Fitting a nanobody to a RelE/StbE family toxin

How do you grip a surface where charged groups sit right beside greasy ones? Burying a hydrophobic side chain usually pays, while stripping water from a charge is costly unless a partner takes its place. That is the problem posed by this target, a bacterial mRNA interferase toxin of the RelE/StbE family, from a type II toxin-antitoxin system. The site mixes lysines and arginines with aspartates, aromatic rings and exposed loop backbone.

Target sequence: MTDFRIFETDQFQEDLKQIARSGMPKILHKLSEYVYPQLRSNPATGANIKRLKGQYSDLWRYRIGAWRFFYRIDEKSRVVSMVTAVHRSSPY

Starting nanobody (VHH): EVQLVESGGGLVQPGGSLTLSCAASGFDVEEFYNAWYRQAPGKKRELVAGINLDGGANYADSVKGRFTISRDNAKNSVYLQMNSLRAEDTAVYYCAAKSFIVGYPSSGDYWGQGTLVTVSS

Predicted starting complex, target first:
């Protein structure tokens, strides 16, 4: 059984750069050590995982600490595409 | 189908209070930034209050201390408690759910149709 592969979009990589500049680098460690292993194994199920509704119904989000990580699942190619990262208190 | 429905508007005397409600369907309010805007005749629509993903609220200076925004995720609803109302608060009030998902091709905000608040003697 082959795990899912993680693909980071250009937008997601830009989000990670902003996180690194924000002084909150601990979330990047959690992304690699916690989020990605779970998404590789089972991206559609988990207490922190929710599928969005409405016009975003092809998106899923992983919530950890103060962060939400949004992604798509391509079952055919077995790829999880990371779309964007959002902090809970991000300004409107 | 996505929908935001405002209610609770009406006629009130200066110094009075109203509670506006915004019921959402077709999406979860907890995954969006939620806000109340208002528009008086002949004026631009302006932000009144916003509530972020963690429940932190922000307010226009003109309403601080008088208005309170809140969200009930279980009822999928957003509220605006308006106290010490003034004539200048007269406007159509709109509920909005604003997307923060950057880089997504079909991103957009959801808006209600508005509820009228009239503050008059």
């Amino acid at each position: 059984m082959t795990d899912f592969r993680i693909f980071e979009t250009d937008q997601f990589q830009e989000d990670l750069k902003q996180i690194a500049r924000s002084g909150m680098p601990k979330i990047l460690h959690k992304l690699s050590e916690y989020v990605y292993p779970q998404l590789r194994s089972n991206p559609a199920t988990g207490a922190n995982i929710k599928r969005l509704k409405g016009q975003y119904s092809d998106l899923w989000r992983y919530r950890i600490g103060a962060w939400r990580f949004f992604y798509r699942i391509d079952e055919k190619s077995r790829v999880v595409s990371m779309v964007t990262a959002v902090h809970r208190s991000s300004p409107y | 189908e996505v929908q935001l429905v405002e209610s609770g508007g009406g006629l009130v005397q200066p110094g009075g209070s109203l509670t506006l409600s915004c019921a959402a369907s077709g999406f979860d309010v907890e995954e969006f930034y939620n806000a109340w805007y208002r528009q008086a005749p002949g004026k631009k629509r302006e932000l009144v209050a916003g509530i972020n993903l963690d429940g932190g609220a922000n307010y226009a200076d003109s309403v601080k201390g008088r208005f309170t925004i809140s969200r009930d995720n279980a009822k999928n609803s957003v509220y605006l408690q308006m106290n010490s109302l003034r004539a200048e608060d007269t406007a159509v009030y709109y509920c909005a759910a604003k997307s923060f998902i950057v880089g997504y091709p079909s991103s957009g905000d959801y808006w209600g149709q508005g509820t009228l608040v009239t503050v008059s003697s």

Nothing here has been assayed: the structures and all effects on binding are a model's predictions. Residues are numbered sequentially along each chain, not by an antibody scheme. Each candidate is a script-chosen mutation of the running best, which at first is the starting nanobody.

Candidate 1. V102R changes a valine in CDR3, the binder's third binding loop, that only grazes target Gln11. Predicted affinity increases sharply, and this becomes the running best. The arginine lies against Gln11, forms a salt bridge with target Asp15 and hydrogen bonds to target Thr84. Reaching that acidic partner probably outweighs the loss of a backbone hydrogen bond between binder Leu53 and target Arg88.

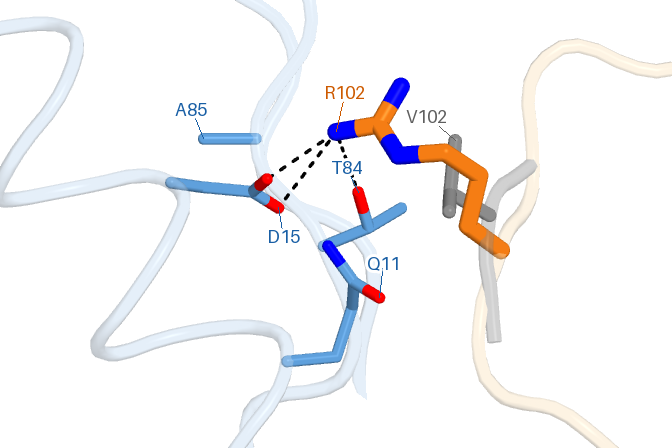
V102R, with the old side chain in gray, the new one in orange, and target Gln11, Asp15, Thr84 and Ala85 in blue. Here and below, any dashes link polar atoms that lie close in one sampled model; the text counts only contacts that most of the models share.

Candidate 2. S99I replaces a CDR3 serine that touches and hydrogen bonds to target Tyr56, while its backbone bonds to target Tyr92. Predicted affinity is much lower. Isoleucine contacts target Tyr56 and Phe70 but makes neither bond, and other contacts slip, including the one from binder Arg102 to target Thr84. A branched, nonpolar group seems a poor fit here.

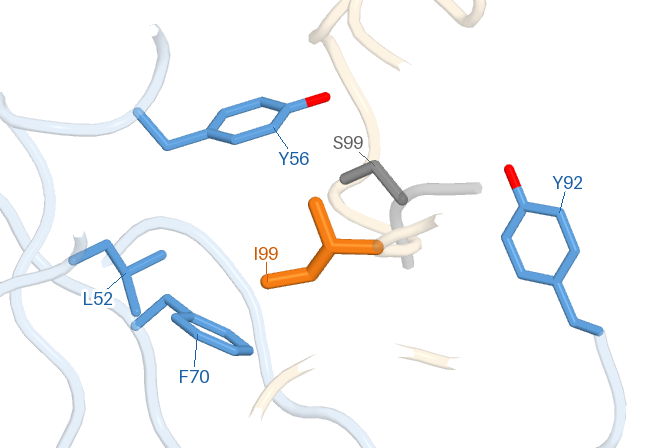
S99I with target Leu52, Tyr56, Phe70 and Tyr92.

Candidate 3. S99D puts an acid in place of the same serine, beside target Tyr56 and Tyr92. Predicted affinity decreases steeply. Aspartate keeps a hydrogen bond to Tyr56 but loses the serine's other contacts. Together with the isoleucine result, this suggests a spot suited to a small, polar, uncharged side chain.

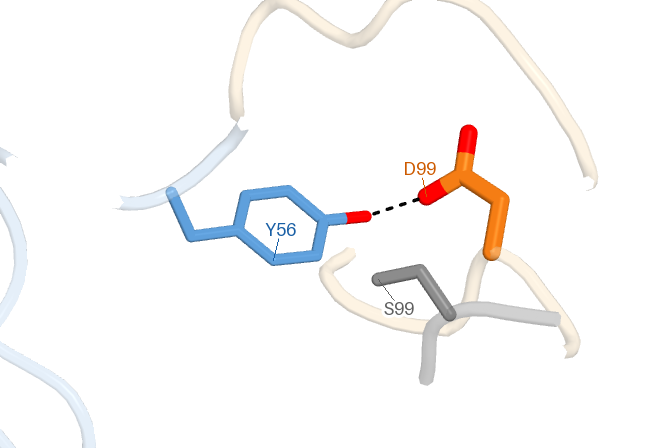
S99D beside target Tyr56.

Candidate 4. R102G removes the CDR3 side chain that reaches target Gln11, Asp15 and Thr84. The result is a far lower predicted affinity. Glycine makes only glancing contacts, and recovering the backbone bond between binder Leu53 and target Arg88 does not compensate. The missing salt bridge is a likely cause, perhaps compounded by a floppier loop.

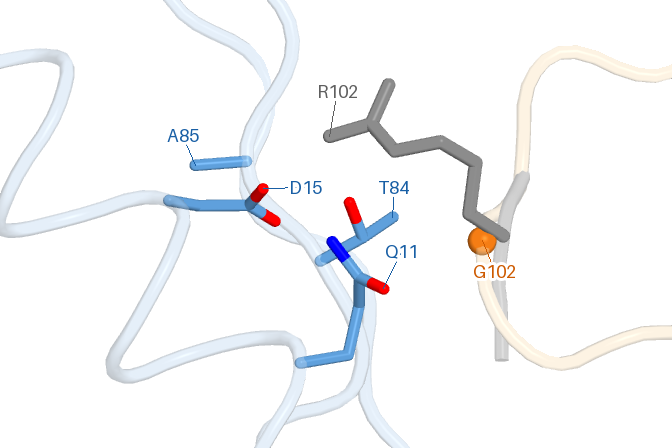
R102G with target Gln11, Asp15, Thr84 and Ala85.

Candidate 5. F100W enlarges a CDR3 ring that rests against target Val86 and Tyr92. Predicted affinity decreases by a wide margin. Tryptophan keeps Val86 but trades Tyr92 for target Phe70. The larger ring may be unable to settle where phenylalanine does, next to the target's C-terminal tyrosine.

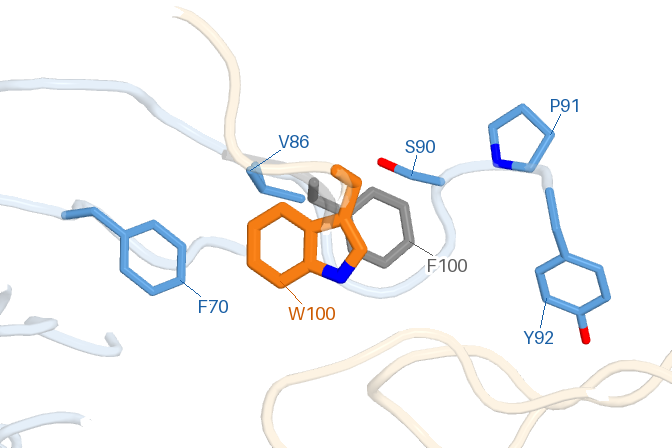
F100W with target Phe70, Val86, Ser90, Pro91 and Tyr92.

Candidate 6. F100L swaps that same ring, against target Val86 and Tyr92, for a smaller aliphatic group. Predicted affinity is higher, and the mutation joins V102R in the running best. Leucine retains both contacts. Elsewhere, binder Glu30, Leu53 and Ser107 gain hydrogen bonds to target Arg68, Arg88 and Gln55, respectively. Less bulk here may let the surrounding loops seat more closely.

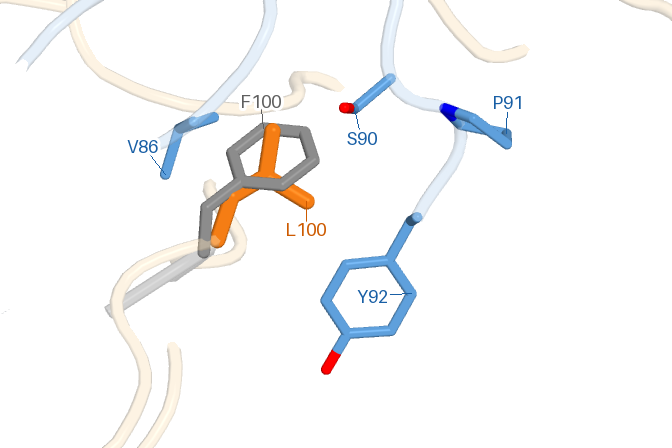
F100L with target Val86, Ser90, Pro91 and Tyr92.

Candidate 7. F27W alters a CDR1 phenylalanine that just brushes target Lys53. Predicted affinity is much lower. Tryptophan makes the same faint contact, so its own contacts do not explain the result. An indirect shift is plausible: binder Gly26 loses its backbone bond to target Gly54, and binder Leu100 parts from target Tyr92.

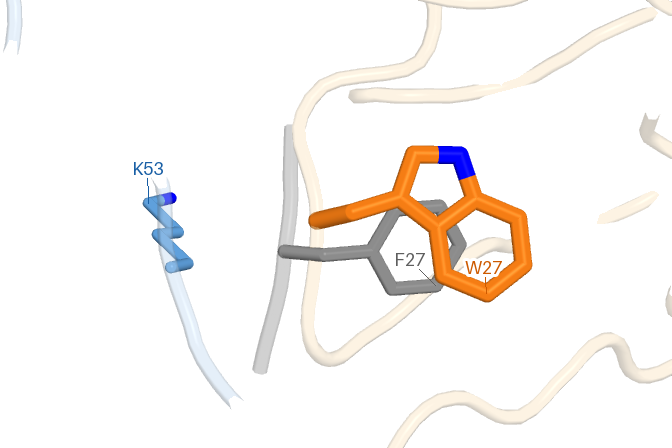
F27W near target Lys53.

Candidate 8. D54G strips the side chain from a CDR2 aspartate that leans on target Arg88 and Ser89 and bonds to Arg88 backbone to backbone. Predicted affinity increases greatly, and the running best now carries this mutation too. Glycine keeps only the backbone bond, while binder Asp109 gains a hydrogen bond to target Tyr92 and some other contacts come and go. The aspartate makes no salt bridge, so removing it may spare a desolvation cost or relax the turn.

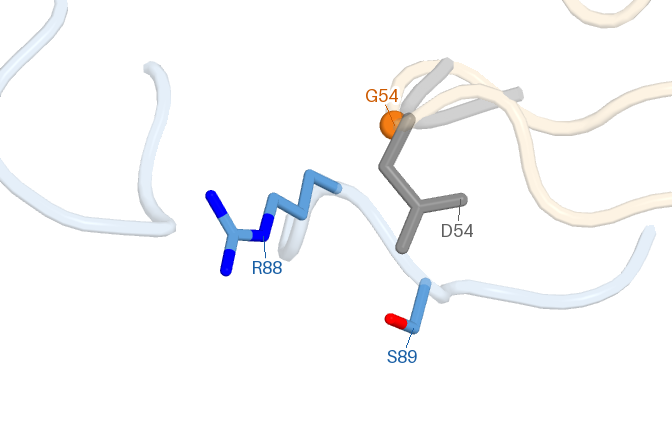
D54G beside target Arg88 and Ser89.

Candidate 9. Y110D replaces a tyrosine at the end of CDR3 that lies along target Gln55 and hydrogen bonds to its backbone. Predicted affinity decreases. Aspartate hardly reaches Gln55, and the contacts gained elsewhere apparently cannot make up for the lost ring and hydrogen bond.

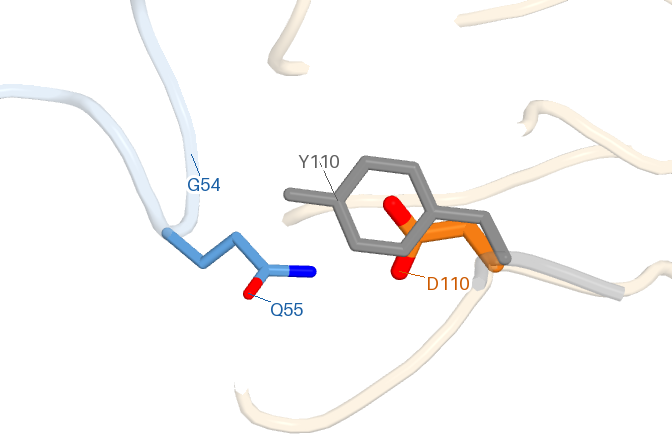
Y110D with target Gly54 and Gln55.

Candidate 10. Y110W exchanges the same tyrosine, the partner of target Gln55, for a larger aromatic. This candidate's predicted affinity is lower. Tryptophan touches target Gln55 and Tyr56 but lacks the hydrogen bond, and binder Gly26 and Ser106 lose theirs too. Both substitutions point to the value of tyrosine's combination of fit and hydrogen bonding.

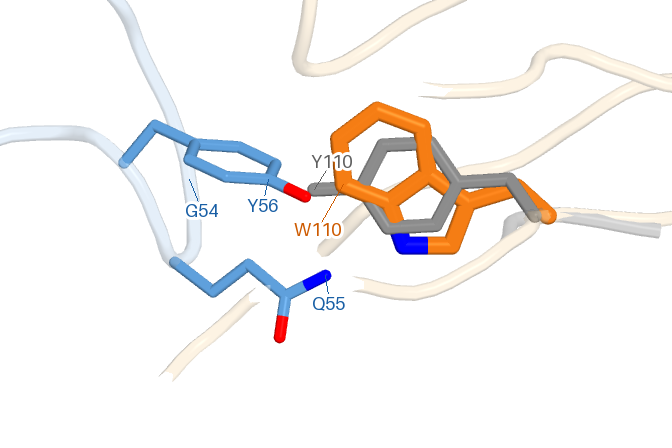
Y110W with target Gly54, Gln55 and Tyr56.

Candidate 11. I101R changes a CDR3 isoleucine that sits among target Tyr56, Leu59, Phe70 and Thr84. A large decrease in predicted affinity follows. Arginine turns toward target Gln11 and forms a salt bridge with Asp15, while binder Leu100 loses target Val86 and Tyr92. Pairing with an acid that is already engaged probably cannot repay abandoning a largely hydrophobic patch.

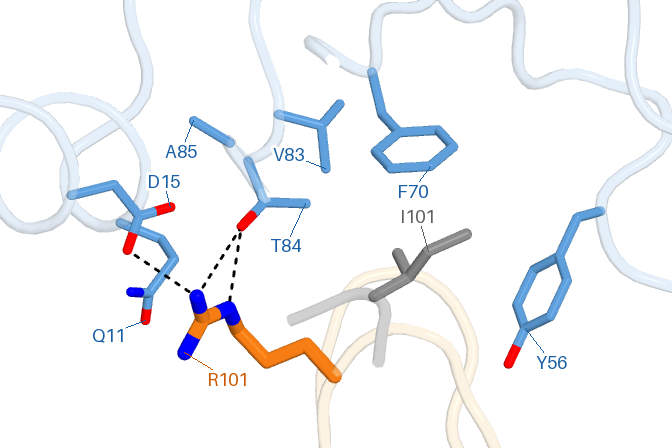
I101R with target Gln11, Asp15, Tyr56, Phe70 and Thr84, among others.

Candidate 12. R102V restores the original CDR3 valine in place of the arginine, which now contacts target Gln11, Asp15, Thr84 and the backbone of Ala85. Predicted affinity is lower. Valine holds on to Gln11 alone, so the long, charged side chain still appears useful with F100L and D54G present.

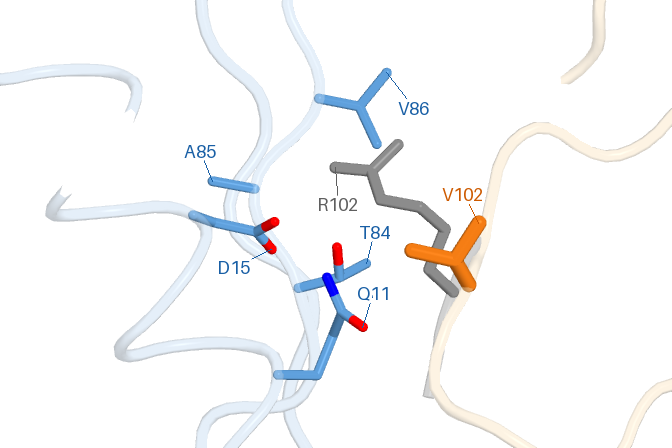
R102V with target Gln11, Asp15, Thr84, Ala85 and Val86.

Candidate 13. Y104V shrinks a CDR3 tyrosine that contacts target Tyr56, Leu59 and Val83 and hydrogen bonds to target Asp58. Predicted affinity is about the same, and the running best keeps its tyrosine. Valine still meets Tyr56 and Val83. The bond to Asp58 may add little, as often happens when water can satisfy the same groups.

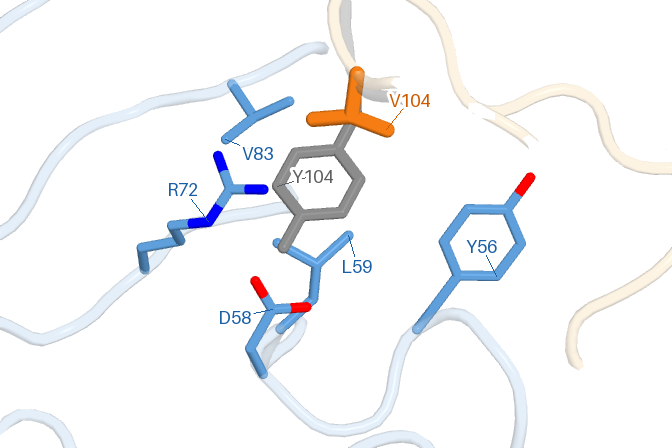
Y104V with target Tyr56, Asp58, Leu59, Arg72 and Val83.

Candidate 14. R102K substitutes another positive side chain for the CDR3 arginine that engages target Gln11, Asp15, Thr84 and Ala85. Predicted affinity is essentially unchanged, so arginine stays. Lysine preserves the Gln11 contact and the Asp15 salt bridge without the other hydrogen bonds. Set beside valine and glycine, this implies that a positive charge within reach of Asp15 matters most.

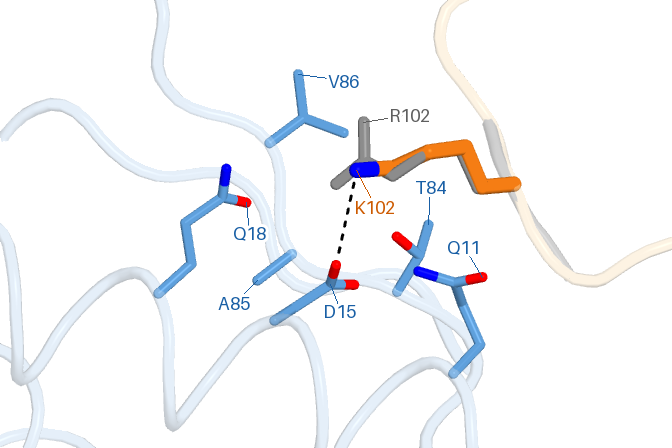
R102K with target Gln11, Asp15, Gln18, Thr84, Ala85 and Val86.

Candidate 15. E31W replaces a CDR1 glutamate that forms salt bridges with target Lys50, Arg61 and Arg68. Predicted affinity decreases sharply. Tryptophan lies against target Leu52, Arg61 and Phe70, but those bridges vanish, as does the one from binder Asp28 to target Lys50. Added nonpolar contact seems a poor substitute for charge in this basic cluster.

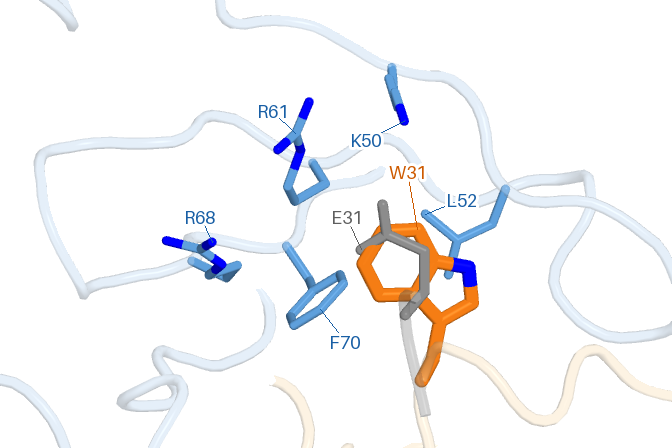
E31W with target Lys50, Leu52, Arg61, Arg68 and Phe70.

Candidate 16. G26L adds a side chain to a CDR1 glycine whose backbone bonds to that of target Gly54. Predicted affinity comes out lower. The bond survives and leucine finds no new partner, while several CDR3 contacts rearrange. The local contacts offer no clear explanation, though the loop may prefer glycine's backbone freedom.

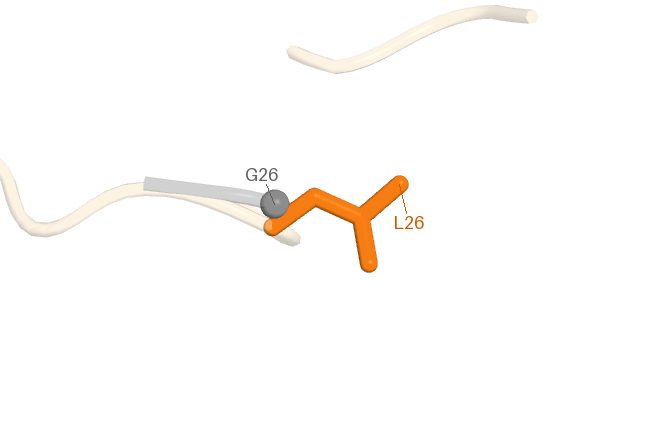
G26L, with no target residue close enough to be drawn.

Candidate 17. Y33M puts a flexible chain in place of a CDR1 ring that rests on target Tyr92. Predicted affinity is far lower. Methionine still touches Tyr92, but that residue now meets Ala35, Tyr37 and Leu47 of the binder's framework and loses binder Leu100 and Asp109. The ring of Tyr33 may help hold the target's tail against CDR3.

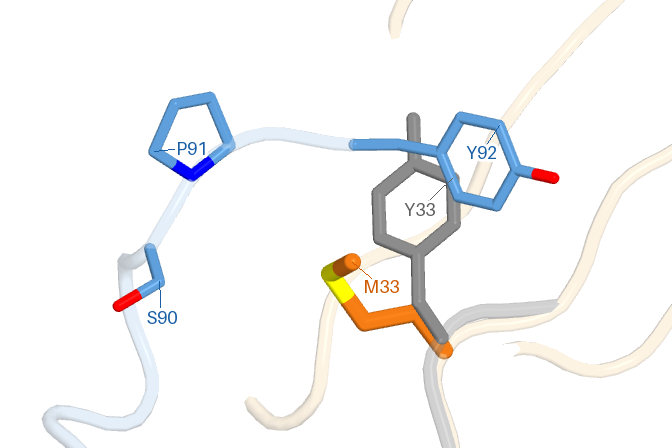
Y33M with target Ser90, Pro91 and Tyr92.

Candidate 18. G54F adds a ring to the binder's CDR2 glycine, which meets target Arg88 through a backbone hydrogen bond. Predicted affinity decreases greatly. Phenylalanine spreads over target Ala66 to Arg68 and Val86 to Arg88, yet binder positions 53 and 54 both lose their backbone bonds to Arg88. The ring probably pries the loop out of position, despite touching more of the target.

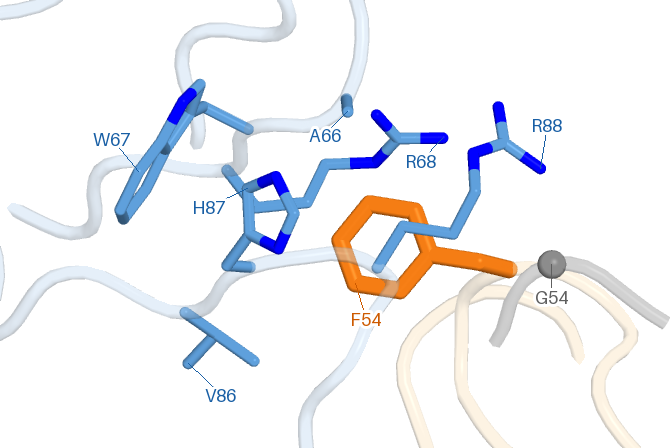
G54F with target Ala66, Trp67, Arg68, Val86, His87 and Arg88.

Candidate 19. E31G removes the CDR1 carboxylate paired with target Lys50, Arg61 and Arg68. Predicted affinity is much lower. Glycine has no lasting contact with the target, and binder Glu30 loses its backbone bond to Arg68. With both a tiny and a bulky replacement faring poorly, the lost negative charge is the likeliest common cause.

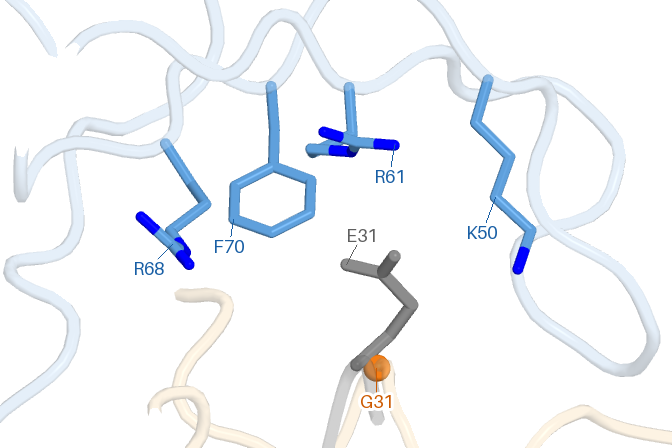
E31G with target Lys50, Arg61, Arg68 and Phe70.

The best design overall is candidate 8, which combines V102R, F100L and D54G. Its predicted affinity is much higher than the starting nanobody's, and its interface is modelled with confidence.

Final sequence: EVQLVESGGGLVQPGGSLTLSCAASGFDVEEFYNAWYRQAPGKKRELVAGINLGGGANYADSVKGRFTISRDNAKNSVYLQMNSLRAEDTAVYYCAAKSLIRGYPSSGDYWGQGTLVTVSS

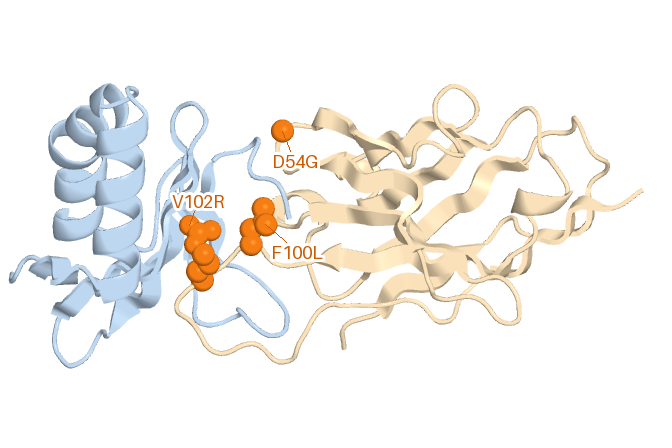
The final complex, with the target in pale blue, the binder in pale orange and the side chains that differ from the start as orange spheres.

So what does this target want? The predictions favor matching charge locally: an acid at binder position 31 for target Lys50, Arg61 and Arg68, and arginine or lysine at binder position 102 for target Asp15. For the nonpolar surface they favor moderate bulk, with binder Ile101 among target Tyr56, Leu59 and Phe70, and binder Leu100 against target Val86 and Tyr92.

Around those anchors, the predictions favor a binder with a small, neutral serine at 99, glycine at 26 and 54 where backbone meets backbone, and tyrosine at 33 and 110, facing target Tyr92 and Gln55. Binder position 104 is more forgiving and accepts valine. They argue against tryptophan at 27, 31, 100 or 110, against aspartate at 99 or arginine at 101, and against buying extra contact at the price of the backbone hydrogen bonds to target Arg88.